The site on AdhR, a bacterial helix-turn-helix transcriptional regulator, posed a problem of mixed chemistry. Its tyrosines and isoleucines offered surfaces to bury, but they lay among arginines, an aspartate and small polar residues that pay a price for losing water unless given a partner.

Target sequence: MQISDFARQTGLSADTLRYYERIGLMQPPLRDAGGRRVYQARDLDWARFLIRLRQTGMPIAEMQRYARLRAQGDATAAARRDLLVDHRDGLRRRLTDLTECLSLMDQKIATYQAMISSGKDAADDTGQS

Starting binder sequence: SKEKQKKYEKVVALINKIKNIIENYPLKGITDELKKEAIQLMDLIVEFLEDILENPEESSDESFDQNYQFIMQDLNQILDILESAIQ

This is the structural model for those sequences.
């Protein structure tokens, strides 16, 4: 598919795709007889994965390192797995922290609801707030 | 455009701040390779933005804003890592 169709399917602008190529996140695509970029289904899968890595906060240096390893082929599979394991573990820690924050918010909300229902002062809580 | 030029200047200012830290502070756990990679990325970012400013019709405001947000995210991540590493 041409760059315009690829951009539409990934949600990345054509400029962003050229930028990704320039900084090594994407390999140069194949060219047709007119010299135009031609993207394949595997390129679409890769671009969507890069979007997820970025959305989940993978540092740009790690994304570049992952892309370089991927370009080297199957021999780097273990190194690529290790990068994803580290990223996943970071995501799990953030999820745990957010879950604890949500629990605290629930406790605060319950305290204020009890105060409204009974007329108690919010500062009266036995240190649970 | 005037908005694209203003955003470009913000990117350059952030890049200069990062380069100053790399050049002038002892950085625990930051290898020479990581410093080189960061400088290389920042040079590519400047070239990319300057190319857009020379041909602004080739980049919509929405497309430019998307790239600007990605660039600022990447640079702020680098800055955070470096600032945490200052001895």
């Amino acid at each position: 598919m041409q760059i315009s169709d690829f951009a539409r399917q990934t949600g990345l602008s054509a400029d962003t795709l050229r930028y990704y190529e320039r900084i090594g996140l994407m390999q140069p695509p194949l060219r047709d007889a007119g010299g135009r970029r031609v993207y394949q289904a595997r390129d679409l899968d890769w671009a969507r994965f890069l979007i997820r890595l970025r959305q989940t906060g993978m540092p740009i240096a790690e994304m570049q390192r992952y892309a370089r390893l991927r370009a080297q082929g199957d021999a780097t599979a273990a190194a690529r797995r290790d990068l994803l394991v580290d990223h996943r573990d970071g995501l799990r820690r953030r999820l745990t922290d957010l879950t604890e924050c949500l629990s605290l918010m629930d406790q605060k909300i319950a305290t204020y609801q009890a105060m409204i229902s009974s007329g108690k002062d919010a500062a009266d809580d036995t240190g649970q707030s | 455009s005037k908005e694209k030029q203003k955003k470009y200047e913000k990117v350059v200012a952030l890049i200069n701040k990062i380069k100053n830290i790399i050049e002038n502070y002892p950085l625990k756990g930051i290898t020479d390779e990581l410093k080189k990679e960061a400088i290389q990325l920042m040079d590519l970012i400047v070239e990319f933005l300057e190319d857009i400013l020379e041909n602004p019709e080739e980049s919509s405001d929405e497309s430019f804003d998307q790239n600007y947000q990605f660039i600022m995210q990447d640079l702020n991540q680098i800055l955070d890592i470096l600032e945490s590493a200052i001895q």

The binder met this site mainly with its second and third helices, and each round applied several swaps to the running best. All structures and effects on binding described here came from computation, and none was measured.

Round 1 tested Leu44Gln + Phe70His. On the binder's second helix, Leu44 lay against target Arg22 and Ile23, while Phe70, on the third, covered target Thr16 and Arg54. The variant was predicted to bind far worse and had no reliable placement. Both swaps made a packing residue more polar, possibly at a cost in burial, but their effects could not be separated.

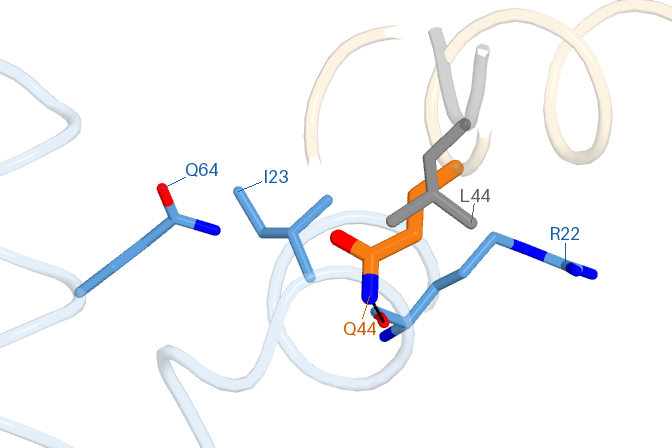
Leu44Gln near target Arg22, Ile23 and Gln64, with the old side chain gray, the new one orange and target residues blue. Each close-up shows one of several predicted models, with close polar atoms joined by dashes; the text follows the consensus of the predictions, so the two can differ.

Round 2 combined Phe48Tyr + Gln73Tyr + Asp74Glu. Phe48, in the second helix, rested on target Asp15 and Tyr19. In the third, Gln73 grazed target Arg54, and Asp74 paired with that arginine while touching target Ile60. A large predicted loss followed, with no trustworthy model of the complex. Every swap enlarged a side chain, so crowding was one possible cause.

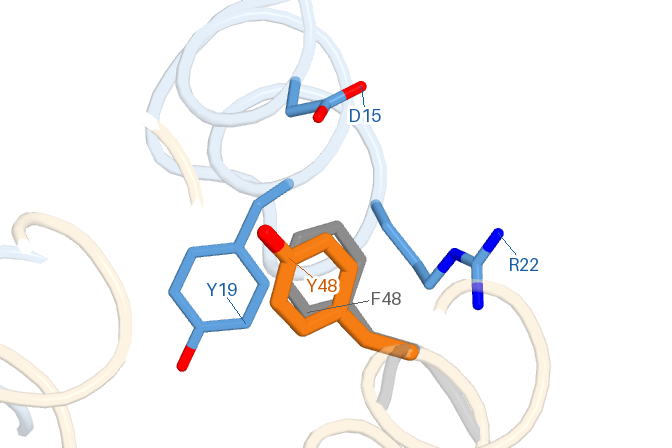
Phe48Tyr, overlaid on the earlier pose, with target Asp15, Tyr19 and Arg22.

In round 3 the swaps were Glu37Lys + Leu41Phe + Phe70Tyr. The second helix's Glu37 formed a salt bridge to target Arg68, Leu41 contacted target Ile23 and Ile60, and Phe70 covered target Thr16 and Arg54. The modelled interface deteriorated sharply, leaving the binder's position uncertain. Lysine could have turned an attraction into a repulsion, although the bulkier rings might also have contributed.

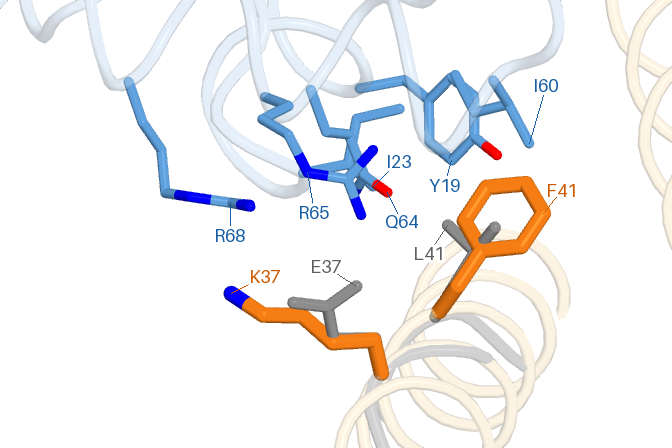
Leu41Phe and Glu37Lys, overlaid on the earlier pose, near target Ile23, Ile60, Arg65 and Arg68.

Glu47Asp + Ile71Phe made up round 4. Glu47, on the second helix, only brushed target Arg22, whereas Ile71, on the third, leaned on target Tyr19. The pair was expected to reduce affinity greatly, and no dependable complex emerged. Since the acid kept its charge and had made little contact, a poor fit of phenylalanine against the tyrosine seemed the likelier explanation.

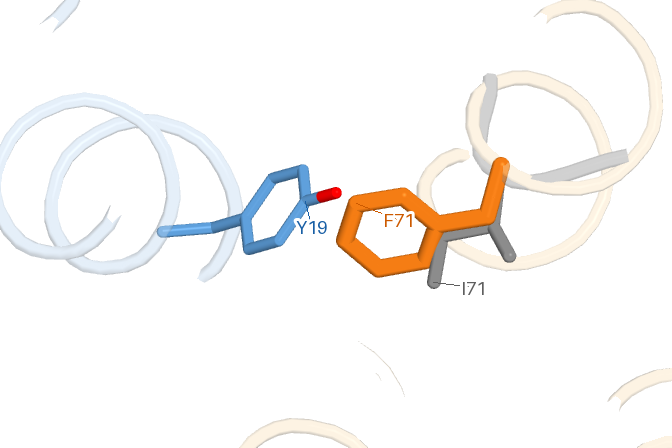
Ile71Phe, overlaid on the earlier pose, beside target Tyr19.

Round 5 tried Phe48Met + Gln66His. Phe48 sat on target Asp15 and Tyr19, and Gln66, in the third helix, hydrogen-bonded to target Thr16 and the backbone of target Gly11 and Ser13. Predicted binding was heavily reduced, with the docking unresolved. A rigid histidine ring may have been unable to reproduce the reach of glutamine's amide toward the target loop.

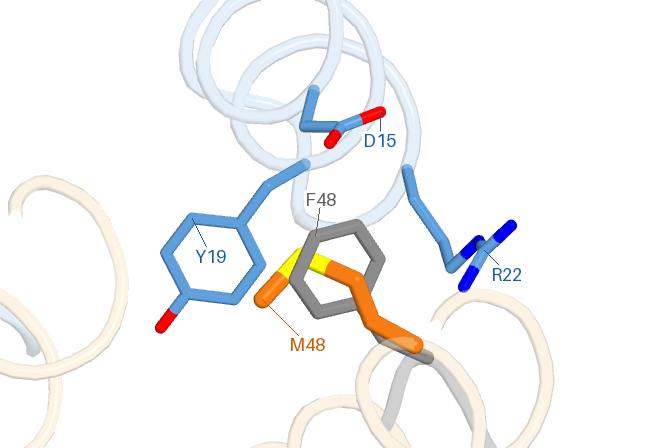
Phe48Met with target Asp15, Tyr19 and Arg22.

Round 6 introduced Ile45Thr + Gln73Glu. Ile45, in the second helix, touched target Tyr19, and Gln73 lay just within reach of target Arg54. The modelled interface improved greatly, and this variant became the running best. Thr45 kept the packing on target Tyr19 and added a hydrogen bond to it, while binder Phe70 gained contact with target Tyr19 and Ile60. Threonine's methyl and hydroxyl plausibly suited a partner that is both aromatic and polar. Glu73 made no lasting contact, though its charge near target Arg54 could have helped.

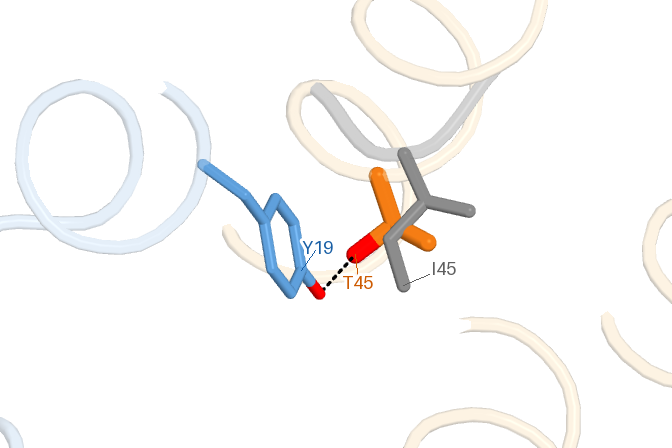
Ile45Thr beside target Tyr19.

Round 7 altered the third helix with Phe64Leu + Gln66Asn + Phe70Ile. Phe64 skimmed target Asp15, Gln66 now had a backbone hydrogen bond with target Arg54, and Phe70 spanned target Tyr19, Arg54 and Ile60. The result was a steep predicted loss and no settled binding mode. All three side chains shrank, perhaps leaving gaps at the interface or within the binder.

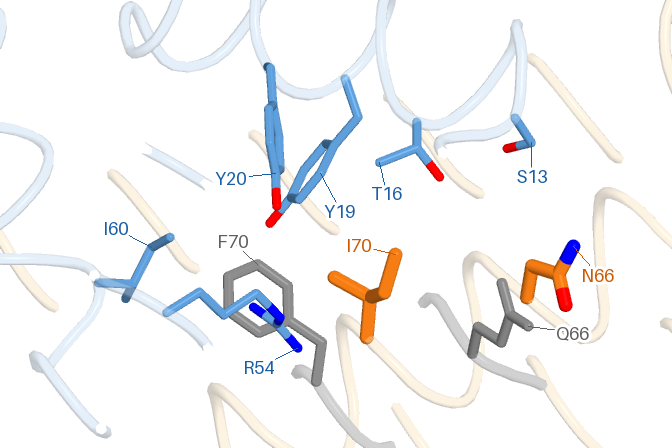
Phe70Ile and Gln66Asn near target Ser13, Thr16, Tyr19, Arg54 and Ile60.

For round 8, the swaps were Leu41Phe + Thr45Ile. Leu41 nestled against target Ile23 and Ile60, and Thr45 both touched and hydrogen-bonded to target Tyr19. This design was predicted to bind much worse. The new residues kept the same packing partners, but the hydrogen bond vanished. So did the salt bridges from binder Glu37 and Glu47 to target Arg65 and Arg22, respectively, and Phe70's contact with target Tyr19, although Asp74 regained target Arg54. Either the missing hydroxyl or the added ring could have shifted the binder.

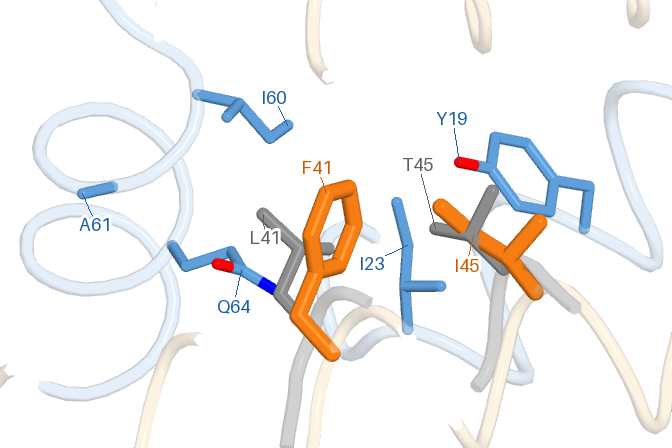
Leu41Phe and Thr45Ile with target Tyr19, Ile23, Ile60 and Gln64.

Round 9 paired Phe48Ile + Glu58Leu. Phe48 lay across target Asp15, Tyr19 and Arg22, while Glu58, in the binder's connecting loop, was only marginally in touch with target Asp15 and Arg18. Predicted binding fell severely, and the binder could not be placed with confidence. Isoleucine's branch near the backbone may have fitted poorly, or the loop may have missed its acid.

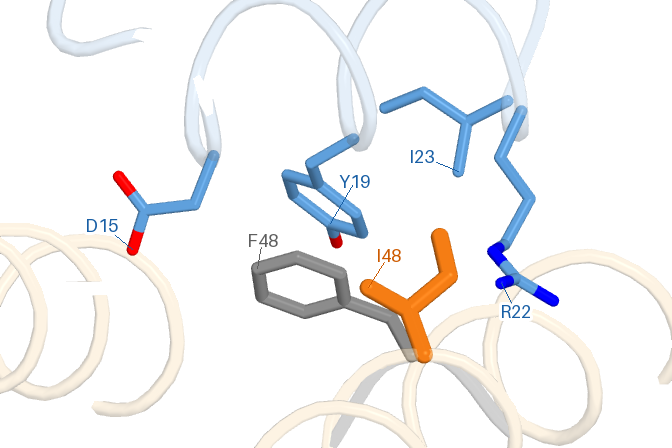
Phe48Ile, overlaid on the earlier pose, with target Asp15, Tyr19, Arg22 and Ile23.

Round 10 brought Leu44Val + Phe48Leu + Ile71Thr. Leu44 contacted target Arg22 and Ile23, Phe48 covered target Asp15, Tyr19 and Arg22, and Ile71 met target Tyr19. Together the swaps were expected to enhance affinity, and all were carried into the running best. Val44 kept its partners, Leu48 reached target Arg18, Tyr19 and Arg22, and Thr71 only grazed the tyrosine. Binder Ile52 gained packing on target Asp15, and Ser63 added backbone hydrogen bonds with target Ser13 and Asp15. Meanwhile Thr45 lost target Tyr19 and Leu41 lost target Ile60. Smaller side chains apparently let the binder settle toward the target's Asp15 region.

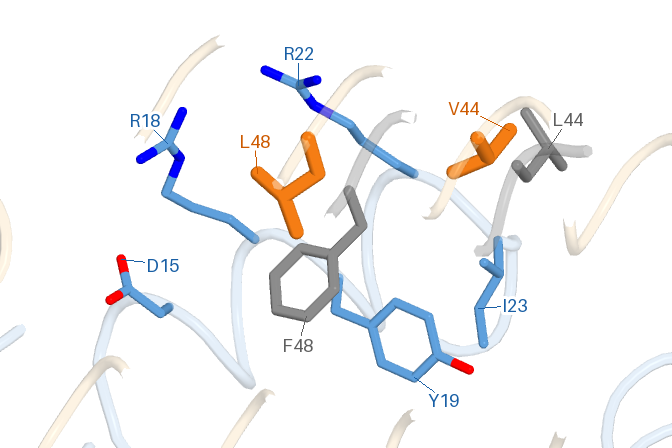
Phe48Leu and Leu44Val with target Asp15, Arg18, Tyr19, Arg22 and Ile23.

Next, round 11 tested Glu47Asp + Asn67Arg + Phe70Met. Glu47 had slight contact with target Arg22. Asn67, on the third helix, lay against target Asp15 and Thr16, with a backbone hydrogen bond to the latter, and Phe70 now touched target Leu12, Thr16, Tyr20 and Arg54. The modelled interface deteriorated badly. Asp47 stayed peripheral, Arg67 exchanged target Thr16 for Tyr19, and Met70 lost target Leu12. Binder Asp51 also lost its salt bridge to target Arg22, Leu48 left target Arg18, and Ser63 no longer packed against target Asp15. The long arginine may have wedged the surfaces apart.

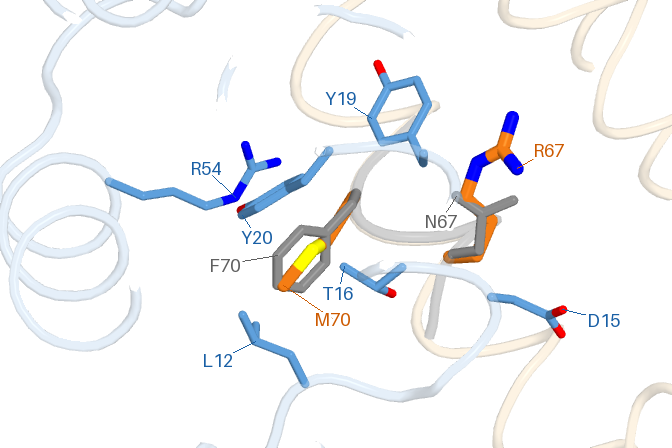
Phe70Met and Asn67Arg near target Leu12, Asp15, Thr16, Tyr19, Tyr20 and Arg54.

Ser63Leu + Thr71Tyr + Gln77Val, all in the third helix, formed round 12. Ser63 hydrogen-bonded to target Ser13 and Asp15, Thr71 was barely against target Tyr19, and Gln77 touched target Pro59 and bonded to the backbone of target Ile60. The variant was predicted to bind far worse, with no credible docked arrangement. Leucine and valine lacked side-chain hydrogen-bonding groups, and tyrosine might have crowded position 71.

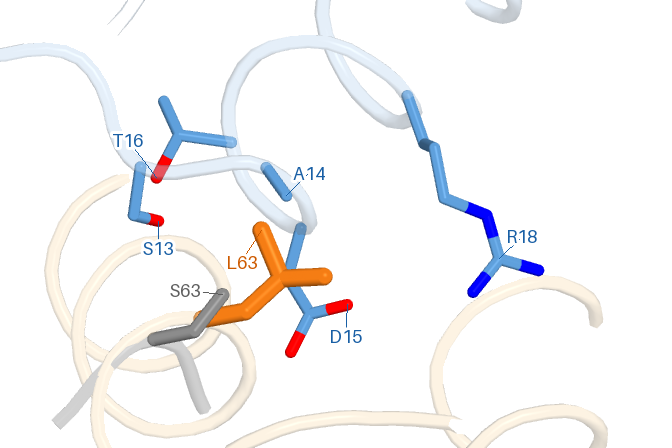
Ser63Leu, overlaid on the earlier pose, near target Ser13, Ala14, Asp15 and Thr16.

Round 13 applied Val44Asp + Ser63Tyr + Gln77Tyr. Val44 rested on target Arg22 and Ile23, Ser63 bonded to target Ser13 and Asp15, and Gln77 engaged target Pro59 and Ile60. A large loss was predicted, and the complex was poorly defined. Despite the nearby arginine, aspartate probably suited the isoleucine surface poorly, and a ring may not have fitted in serine's place.

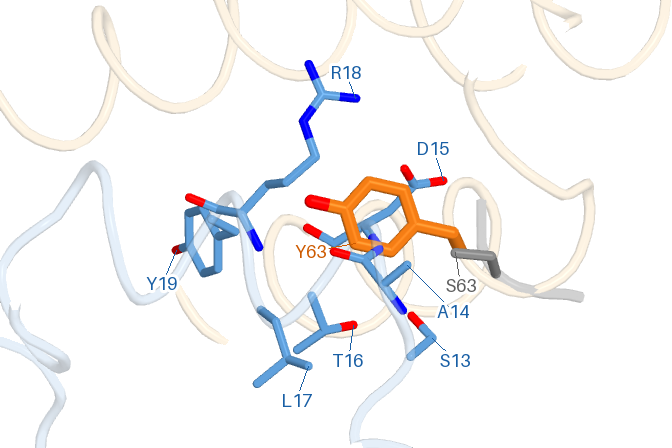
Ser63Tyr, overlaid on the earlier pose, near target Ser13, Asp15, Thr16 and Arg18.

In round 14, the swaps were Glu47Trp + Asn67His + Phe70Leu. Glu47 brushed target Arg22, Asn67 contacted target Asp15 and Thr16, and Phe70 sat among target Leu12, Thr16, Tyr20 and Arg54. Predicted binding was drastically reduced, without a reliable structure to show why. As with arginine, extra bulk at 67 was a candidate, as was losing the flat ring at 70.

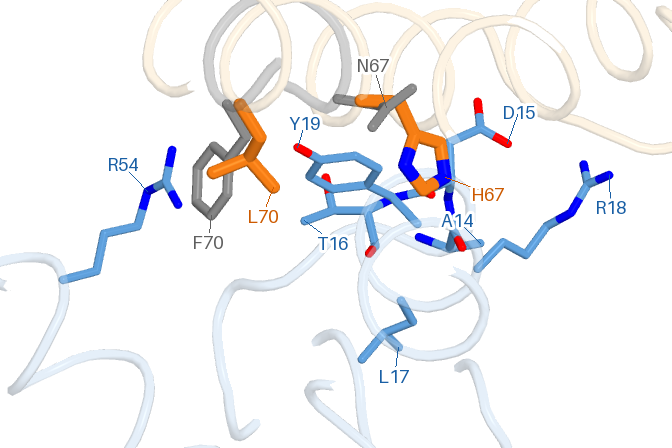
Phe70Leu and Asn67His, overlaid on the earlier pose, near target Asp15, Thr16, Tyr19 and Arg54.

Round 15 examined Asn67Ala + Phe70His + Thr71Ile. Asn67 lay on target Asp15 and Thr16, Phe70 contacted target Leu12, Thr16, Tyr20 and Arg54, and Thr71 scarcely reached target Tyr19. This gave a predicted gain and a new running best. Ala67 kept the contact with target Asp15 and the backbone bond to Thr16. His70 packed among target Thr16, Tyr19, Tyr20 and Arg54, hydrogen-bonding to the last two, while Ile71 and Thr45 both regained target Tyr19. Histidine seemed to combine a ring's shape with useful polarity, perhaps given room by alanine. Its round 1 loss could therefore have reflected Leu44Gln or the different surroundings.

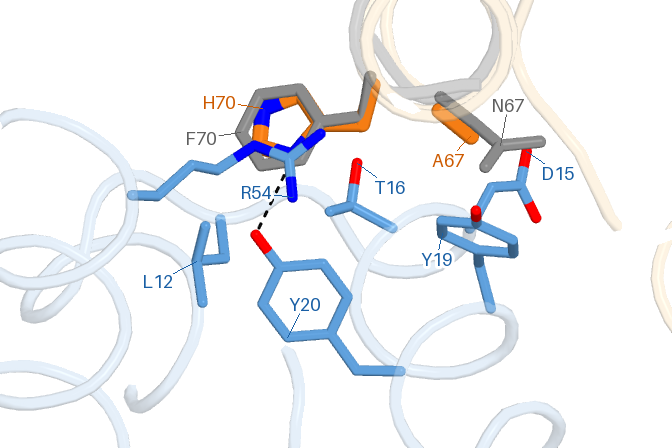
Phe70His and Asn67Ala with target Asp15, Thr16, Tyr19, Tyr20 and Arg54.

Round 16 tried Ile52Gln + Ile71Ala. Ile52, in the second helix, packed against target Asp15, and Ile71 against target Tyr19. These swaps were expected to reduce affinity substantially, and the binder's placement became uncertain. Both removed hydrophobic surface, which may have loosened the interface or the binder's own packing.

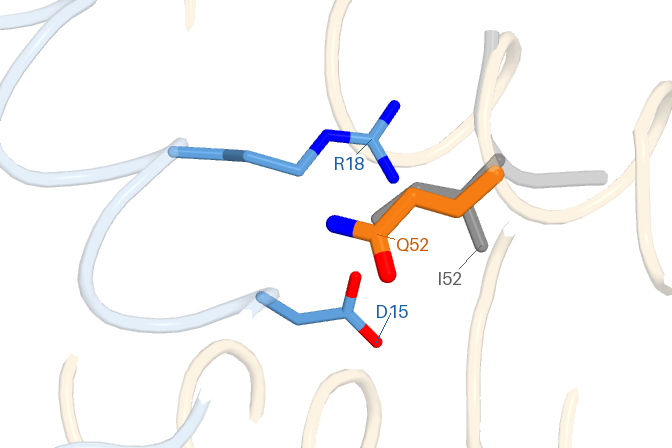
Ile52Gln, overlaid on the earlier pose, near target Asp15 and Arg18.

The best design overall came from round 15. It carried Leu44Val + Ile45Thr + Phe48Leu + Asn67Ala + Phe70His + Gln73Glu, had a confidently modelled interface, and was predicted to bind far better than the start.

Final binder sequence: SKEKQKKYEKVVALINKIKNIIENYPLKGITDELKKEAIQLMDVTVELLEDILENPEESSDESFDQAYQHIMEDLNQILDILESAIQ

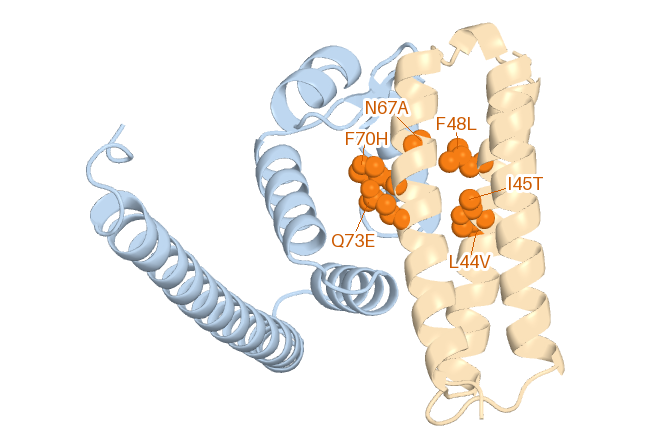
The final complex, target pale blue and binder pale orange, with side chains that differ from the start as orange spheres.

Because swaps always came in groups, the lessons for single positions remained inferences. The predictions favored compact side chains over target Tyr19, Arg22 and Ile23, supplied by binder Val44, Thr45, Leu48 and Ile71. They favored small residues at 63 and 67 beside target Asp15, and a ring at 70, with histidine able to hydrogen-bond to target Tyr20 and Arg54. Binder Ser63 and Gln66 provided polar partners for the target's Ser13 region, and Gln77 for the backbone of target Ile60. Acids matched the arginines: binder Glu37 met target Arg68, Asp51 met Arg22, and Glu73 and Asp74 met Arg54.

The changes to avoid, as far as the predictions went, were added bulk at binder positions 63 and 67, aromatics at 41 and 71, polar groups at 44, a positive charge at 37, and loss of the ring at 70. Hydrophobicity alone did not appear sufficient, since leucine at 48 accompanied a predicted gain while methionine and isoleucine accompanied losses.